Antibody mutations against a plasmid stabilization protein

The target is a plasmid stabilization system protein from the Bacteroidota/Chlorobiota group: MRKIILSKRASKRLEKLLEYLEFEWSFKVKNDFIKQLDKSLKRIQKYPESCEQTRFVKGLHMLVVTKQTSLFYQFDSETITIVTLFDNRMNPDTLKKETA

The starting antibody Fv, numbered sequentially along each chain, is: VH: QVQLVQSGAEVKKPGASVKVSCKAFGYFFSSYFIHWVRQAPGQGLEWVGWILTVTGNTNYAQKFQGRVTMTRDTSISTAYMELSRLRSDDTAVYYCARRLRGSDGFGIWGQGTMVTVSS VL: DIQMTQSPSSVSASVGDRVTIACRASESVGSDLNWYQQRPGKAPQLLIYAASNLESGVPSRFSGSGSGTDFTLTINSLQPEDFATYYCQQDVGNWSTFGGGTKLEIK

Here is the predicted structure of the unmutated complex.
Amino acid sequence: MRKIILSKRASKRLEKLLEYLEFEWSFKVKNDFIKQLDKSLKRIQKYPESCEQTRFVKGLHMLVVTKQTSLFYQFDSETITIVTLFDNRMNPDTLKKETA
Amino acid sequence: QVQLVQSGAEVKKPGASVKVSCKAFGYFFSSYFIHWVRQAPGQGLEWVGWILTVTGNTNYAQKFQGRVTMTRDTSISTAYMELSRLRSDDTAVYYCARRLRGSDGFGIWGQGTMVTVSS
Amino acid sequence: DIQMTQSPSSVSASVGDRVTIACRASESVGSDLNWYQQRPGKAPQLLIYAASNLESGVPSRFSGSGSGTDFTLTINSLQPEDFATYYCQQDVGNWSTFGGGTKLEIK
């Protein structure tokens, strides 16, 4: 299986999102996100081509984790690199800047 | 108060394994990566790897591939690092560390665990 | 692998002196460069993150500069508590590499 690697931006964004869900939403919301994140990462480790490519960056795929949260990743034969993430409860303009 | 508290010193023979624990206090353990850094006596800092505590995904420095295993138990807010097939040059203080909220660097460190490998 | 080279490996200085410590990356790390202070027998402490941002609680006599491959930590008007070992660290998210350290000793 391919190794999961996160950009610094993606890792910081993920930490902030997890704290945000804990503080601003219920434990159930955070716990549901955690389960879906784990399942989604395992899926793309096995089938990295299964997610749709974006139109705005070549080779960038979008992984829909929940209704609110998507990850953006690239991959090669050995690694999956999470470039950034987007949560629709956060500022949408940030996604354009991070993926450009 | 945010803290990382590590298990006590270990003395091991070459060829054995060691498992160091790192228990988190004062924050949501499943919200952060845990990094592991070691320091041989009189030497500099050496990054060992990270674990994403929420999922258990890991990334190890190439030097440690095949010998290190990082795990966690979210129910007790504890990360673990196990190093196998120990050699005398694995003698070091092993730290767990976490990034600070709002800054990029490792601002939260455990107290360190001395692992001594000797015949 | 990004190699981090610190210079000098040690420096002797007096209280009140200004000291600079250099860190060079083998390839560009942008501003993803942190500085740490470590006293004997203690865990490292973060001083500066993202090349030039002073961590909360760190005295203003510390400053960082640089981008890309060349970075500098400056300590103005050394105090007795500043005699320690200093490390740079690149952290581009997937890998972390520390410099070899610079030991700052009292003259």

All structures and outcomes here are a model's in silico predictions about the interface, and none is measured.

What does VH R99T do? It ranks far worse than the starting design, which is the first template. The CDR-H3 arginine hydrogen bonds to target S11, whereas with threonine the model finds no reliable binding arrangement. Threonine may be too short to reach the target helix.

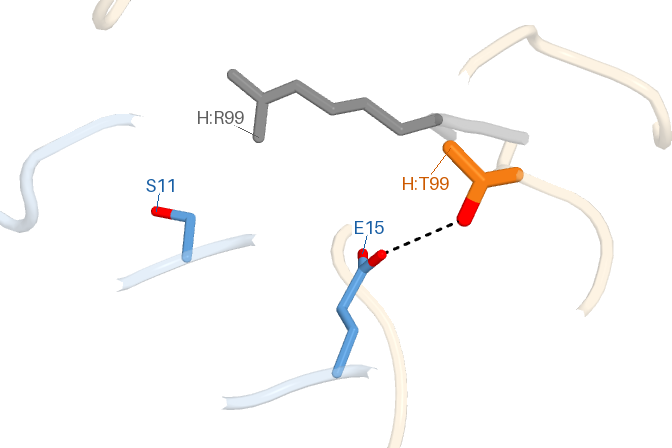
VH R99T near target S11 and E15, with the old side chain gray, the new one orange and target residues blue. Here and below, any dashes link polar atoms that lie close in one sampled model; some don't hold up in repeat predictions, and the text doesn't count them.

How does VH F33Y fare? Predicted binding is sharply reduced. This CDR-H1 phenylalanine rests against target L6, S11 and E15, and its backbone hydrogen bonds to E15. Tyrosine adds only a hydroxyl, yet the complex becomes uncertain, suggesting a snug site with no room for that polar group.

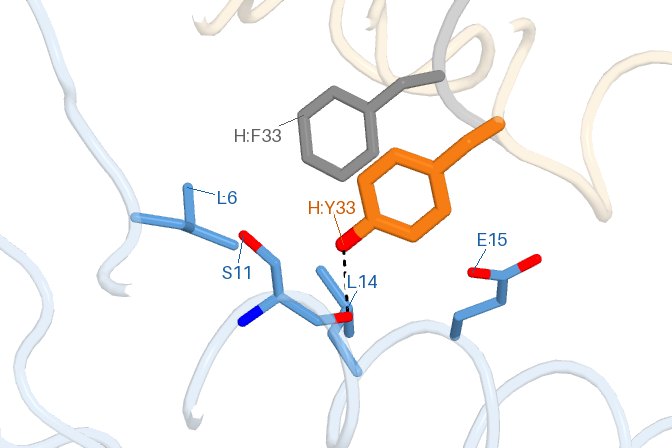
VH F33Y with target L6, S11, L14 and E15.

What happens with VH S31K + VH L52I? The candidate scores far below the template. VH S31 touches target L18 and E19 and hydrogen bonds to target K30, while VH L52 in CDR-H2 meets target L14. The new contacts cannot be trusted. Lysine might repel K30, or isoleucine's branching might fit poorly, but the two effects cannot be separated.

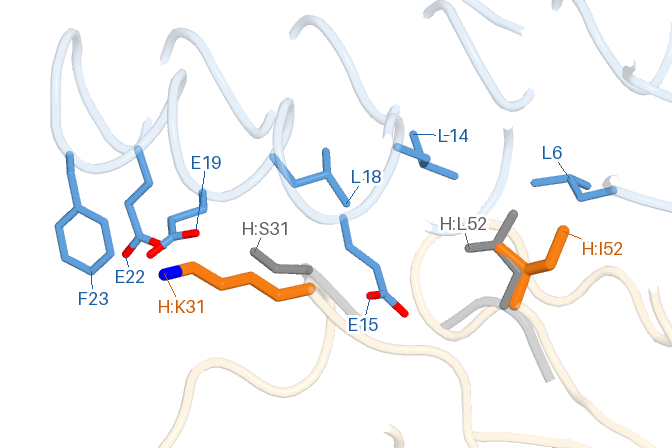
VH S31K + VH L52I with target L14, L18, E19 and nearby residues.

Where does VH S31G rank? It falls far below the template, and the antibody has no dependable placement. Glycine removes the hydroxyl available to target K30 and may also make CDR-H1 too flexible.

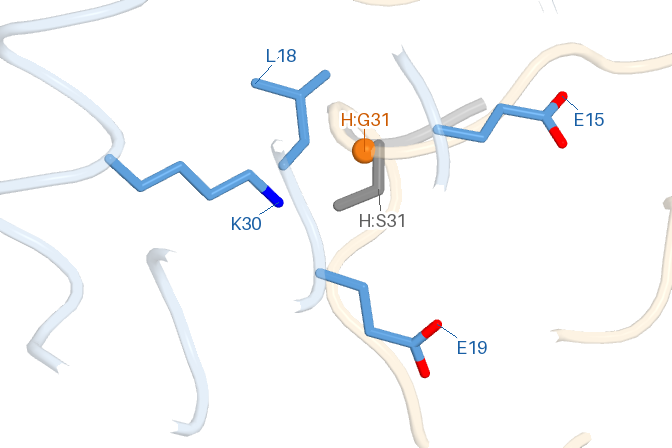
VH S31G with target E15, L18, E19 and K30.

What is the effect of VH R99H? Predicted binding is greatly reduced. The model cannot settle on a complex, so nothing clearly replaces the hydrogen bond to target S11. Histidine is shorter than arginine and mostly neutral, so, as with threonine, reach or charge may be what is missing.

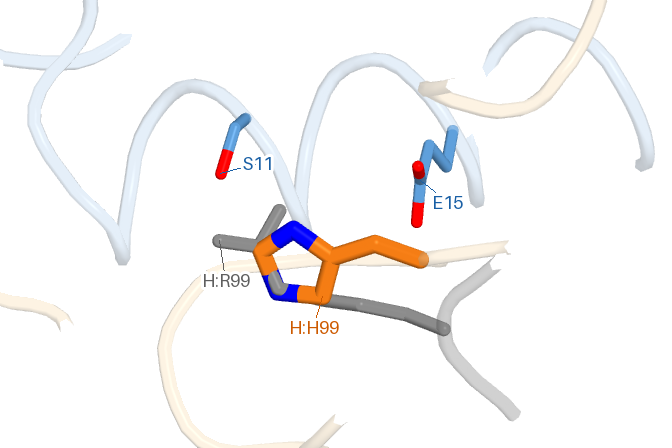
VH R99H laid onto the template's pose, with target S11 and E15.

How does VL D32Q compare? Predicted binding is essentially unchanged, and the template stays. The CDR-L1 aspartate forms a salt bridge with target K8, while glutamine lies against the same lysine and hydrogen bonds to it. A neutral polar partner appears sufficient here.

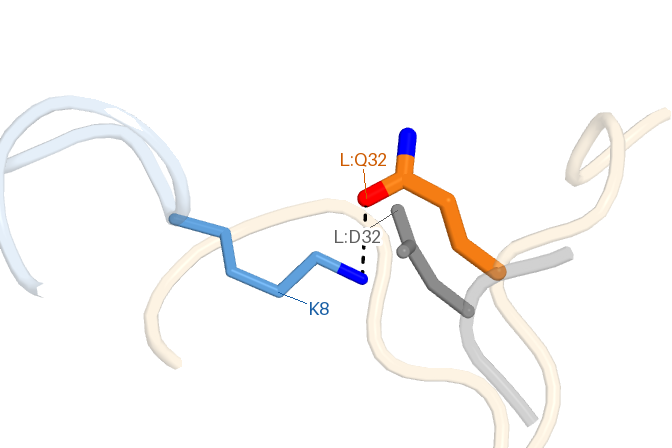
VL D32Q with target K8.

What follows from VH Y32N? The candidate ranks far worse. The CDR-H1 tyrosine lies across target E15 and E19 and hydrogen bonds to E19, but asparagine yields no credible complex. Although it can form hydrogen bonds, it probably lacks the necessary reach and broad surface.

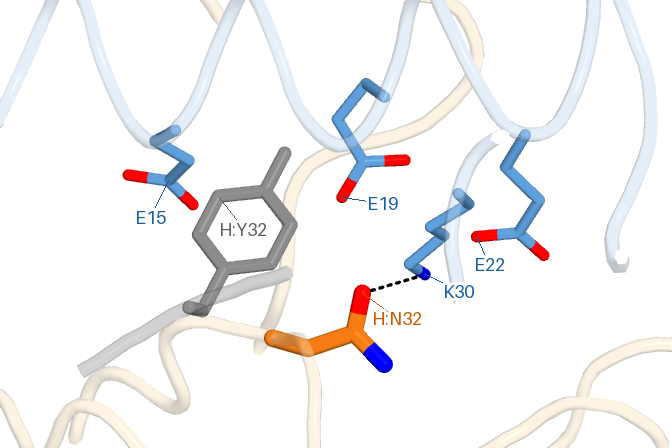
VH Y32N with target E15, E19, E22 and K30.

What does VH V54T change? It scores below the template. Both residues touch target L18 and I34 from CDR-H2, and elsewhere VL N94 trades contact with target I5 for a hydrogen bond to target S11. Threonine has nearly valine's shape, so the likely cost is placing a hydroxyl against a hydrophobic patch.

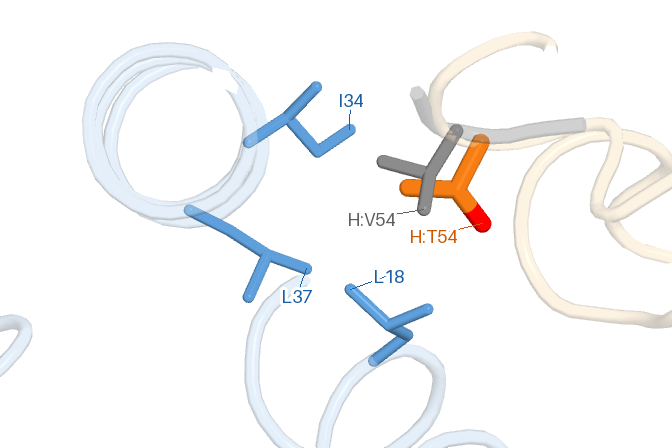
VH V54T with target L18, I34 and L37.

How does VH D104L perform? Predicted binding is much reduced. This CDR-H3 aspartate forms salt bridges with target K8 and K12, a helical turn apart. Leucine can balance neither charge, which may be why its complex is poorly defined.

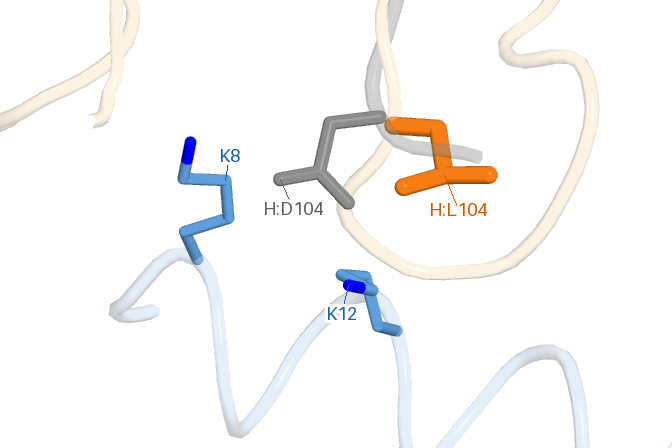
VH D104L laid onto the template's pose, with target K8 and K12.

What happens with VH F28T? It ranks better and becomes the template. The CDR-H1 phenylalanine leans on target E22 and F23, whereas threonine gives up F23 and hydrogen bonds to E22. A small hydroxyl donor may suit that glutamate better than a ring does. Salt bridges that appear elsewhere, from VH R99 to target E15 and from VL D91 to target K8, could also contribute.

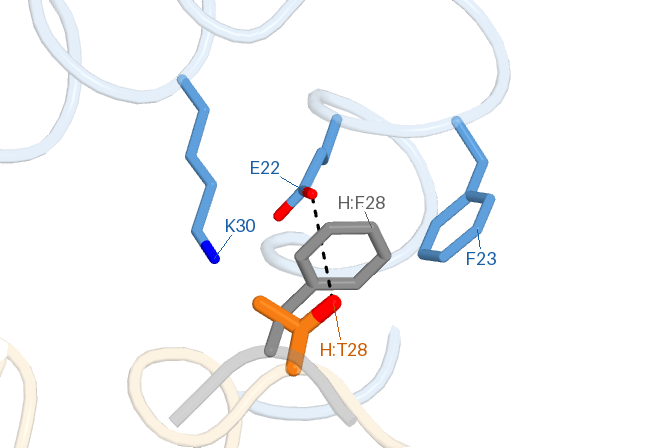
VH F28T with target E22, F23 and K30.

Where does VL N94T rank? It comes in below the new template. There, the CDR-L3 asparagine hydrogen bonds to target S11, while threonine instead rests on I5 and L6 of the target strand. The salt bridge from VL D91 to target K8 also disappears, and the new packing seems not to repay these polar losses.

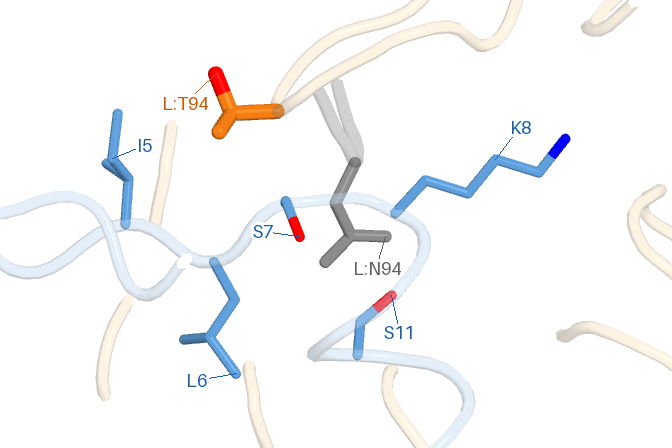
VL N94T with target I5, L6, S7, K8 and S11.

What is the effect of VH T28D + VH S31Y? The pair ranks far worse. The template's residues hydrogen bond to target E22 and K30 respectively, and the candidate has no trustworthy contacts to compare. Aspartate could repel E22 and tyrosine could crowd the serine's site, though neither can be blamed alone.

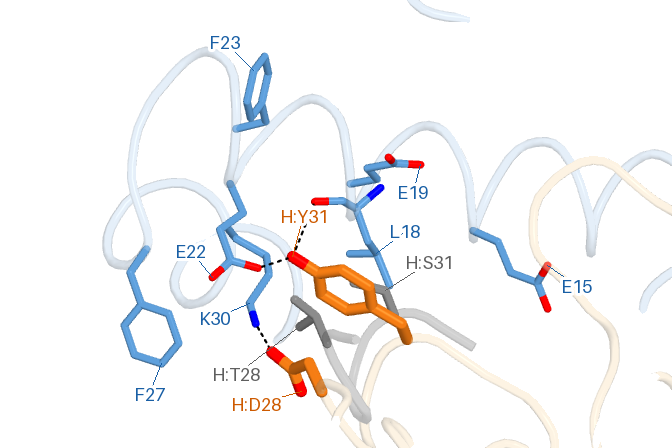
VH T28D + VH S31Y with target L18, E19, E22, K30 and nearby residues.

How does VH N59W + VL D32Q fare? Predicted binding is strongly reduced. In CDR-H2, tryptophan replaces a hydrogen bond to target K3 with packing against target K3, I5 and T79. VL Q32 offers target K8 a hydrogen bond in place of the salt bridge. Some hydrogen bonds appear elsewhere, but VH R99 loses its hold on target S11, K12 and E15. Since VL D32Q makes little difference on the earlier template, the bulky tryptophan is the likelier cause, although it is not tested alone.

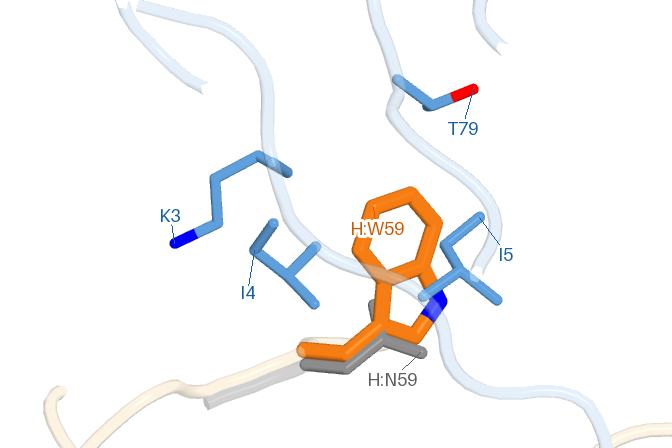
VH N59W with target K3, I4, I5 and T79.

What does VH T55L + VL N94T do? The candidate scores above the template, and both mutations are carried forward. VH L55 meets target L37 and D38, as the threonine does, while the VL mutation exchanges a hydrogen bond to target S11 for contact with target I5. Among other shifts, VH F33 gains target L14 and VH D104 loses its salt bridge to target K8. Because VL N94T alone ranks worse on the same template, the gain points to VH T55L, at least in this pairing. Its larger nonpolar side chain plausibly fits L37 better.

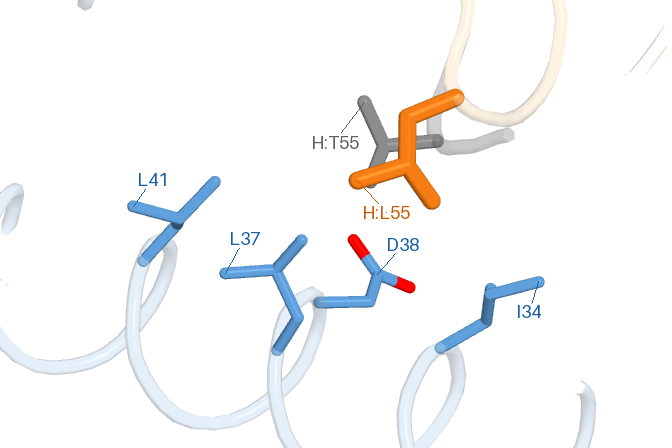
VH T55L with target I34, L37, D38 and L41.

How does VH D104L compare on this template? It again ranks far worse. Here the aspartate touches target K12 and forms a salt bridge with target K16, while leucine makes no lasting contact. VH S30 also loses its hydrogen bond to target K30. Although the partner lysines vary, this basic stretch of helix seems to call for an acid.

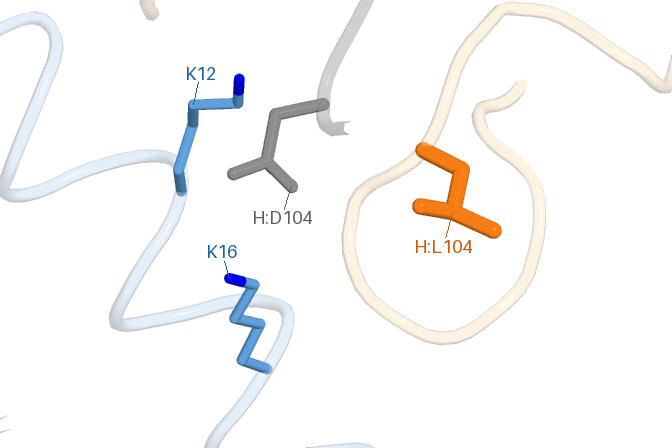
VH D104L with target K12 and K16.

What follows from VL W95T? Predicted binding is improved, making this the template. The CDR-L3 tryptophan only grazes target K8, and threonine has no consistent target contact, so direct contacts do not explain the gain. Removing the ring may let neighboring residues resettle: VH D104 and VL D32 both gain salt bridges to K8, and the positive VH R99 no longer sits close to that lysine. VL D91, however, loses a salt bridge to target K12.

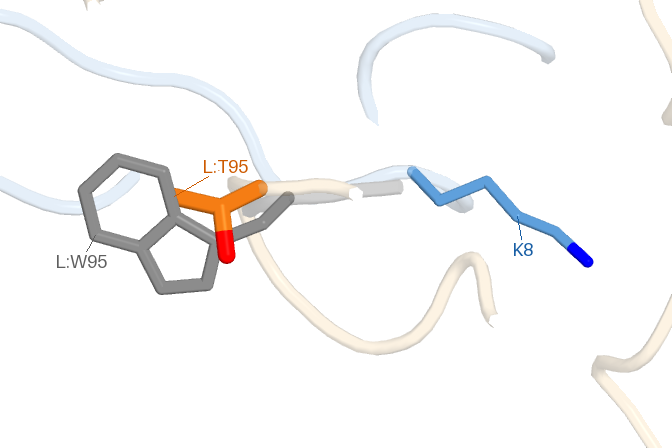
VL W95T with target K8.

What does VH S31Q change? It scores below the template. Glutamine touches target L18 and E19 and hydrogen bonds to target E22, but gives up serine's bond to target K30. The neighboring VH Y32 also loses its contact with E19, so the longer side chain seems to disrupt more than it adds.

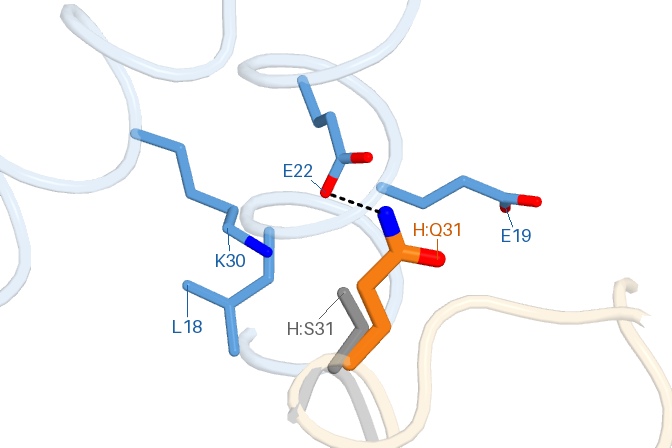
VH S31Q with target L18, E19, E22 and K30.

The best design overall carries VH F28T + VH T55L + VL N94T + VL W95T and ranks far better than the start: VH: QVQLVQSGAEVKKPGASVKVSCKAFGYTFSSYFIHWVRQAPGQGLEWVGWILTVLGNTNYAQKFQGRVTMTRDTSISTAYMELSRLRSDDTAVYYCARRLRGSDGFGIWGQGTMVTVSS VL: DIQMTQSPSSVSASVGDRVTIACRASESVGSDLNWYQQRPGKAPQLLIYAASNLESGVPSRFSGSGSGTDFTLTINSLQPEDFATYYCQQDVGTTSTFGGGTKLEIK

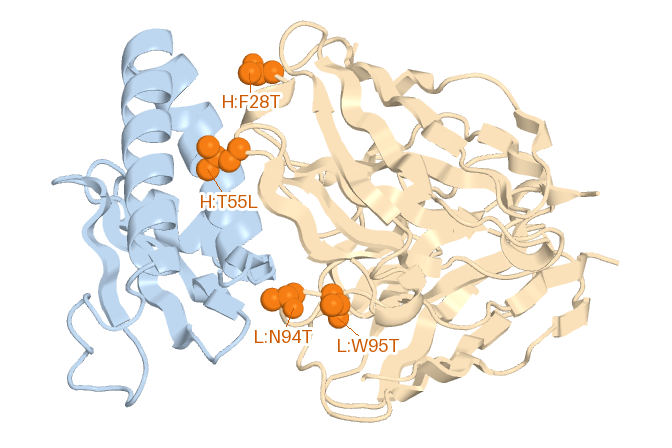
The whole final complex, with the target pale blue, the binder pale orange and side chains that differ from the start as orange spheres.

Against this target, the predictions favor a binder that matches the changing chemistry along the helix from K8 to E22. At its basic end, they favor an acid at VH 104, aspartate or glutamine at VL 32, and arginine at VH 99 to reach target S11. Farther along, they favor the rings of VH F33 and VH Y32, then small hydroxyl side chains: VH T28 for target E22 and VH S31 for nearby target K30. The target's hydrophobic L14, I34 and L37 are suited by nonpolar VH L52, V54 and L55. In CDR-L3, threonine is preferred to tryptophan at VL 95, while threonine at VL 94 is supported only alongside VH L55.

The predictions disfavor shortening VH R99 or VH Y32, replacing VH D104 with a hydrophobic residue, introducing a hydroxyl at VH 33 or VH 54, and making VH S31 smaller or larger. They also suggest, less firmly, avoiding a bulky ring at VH 59.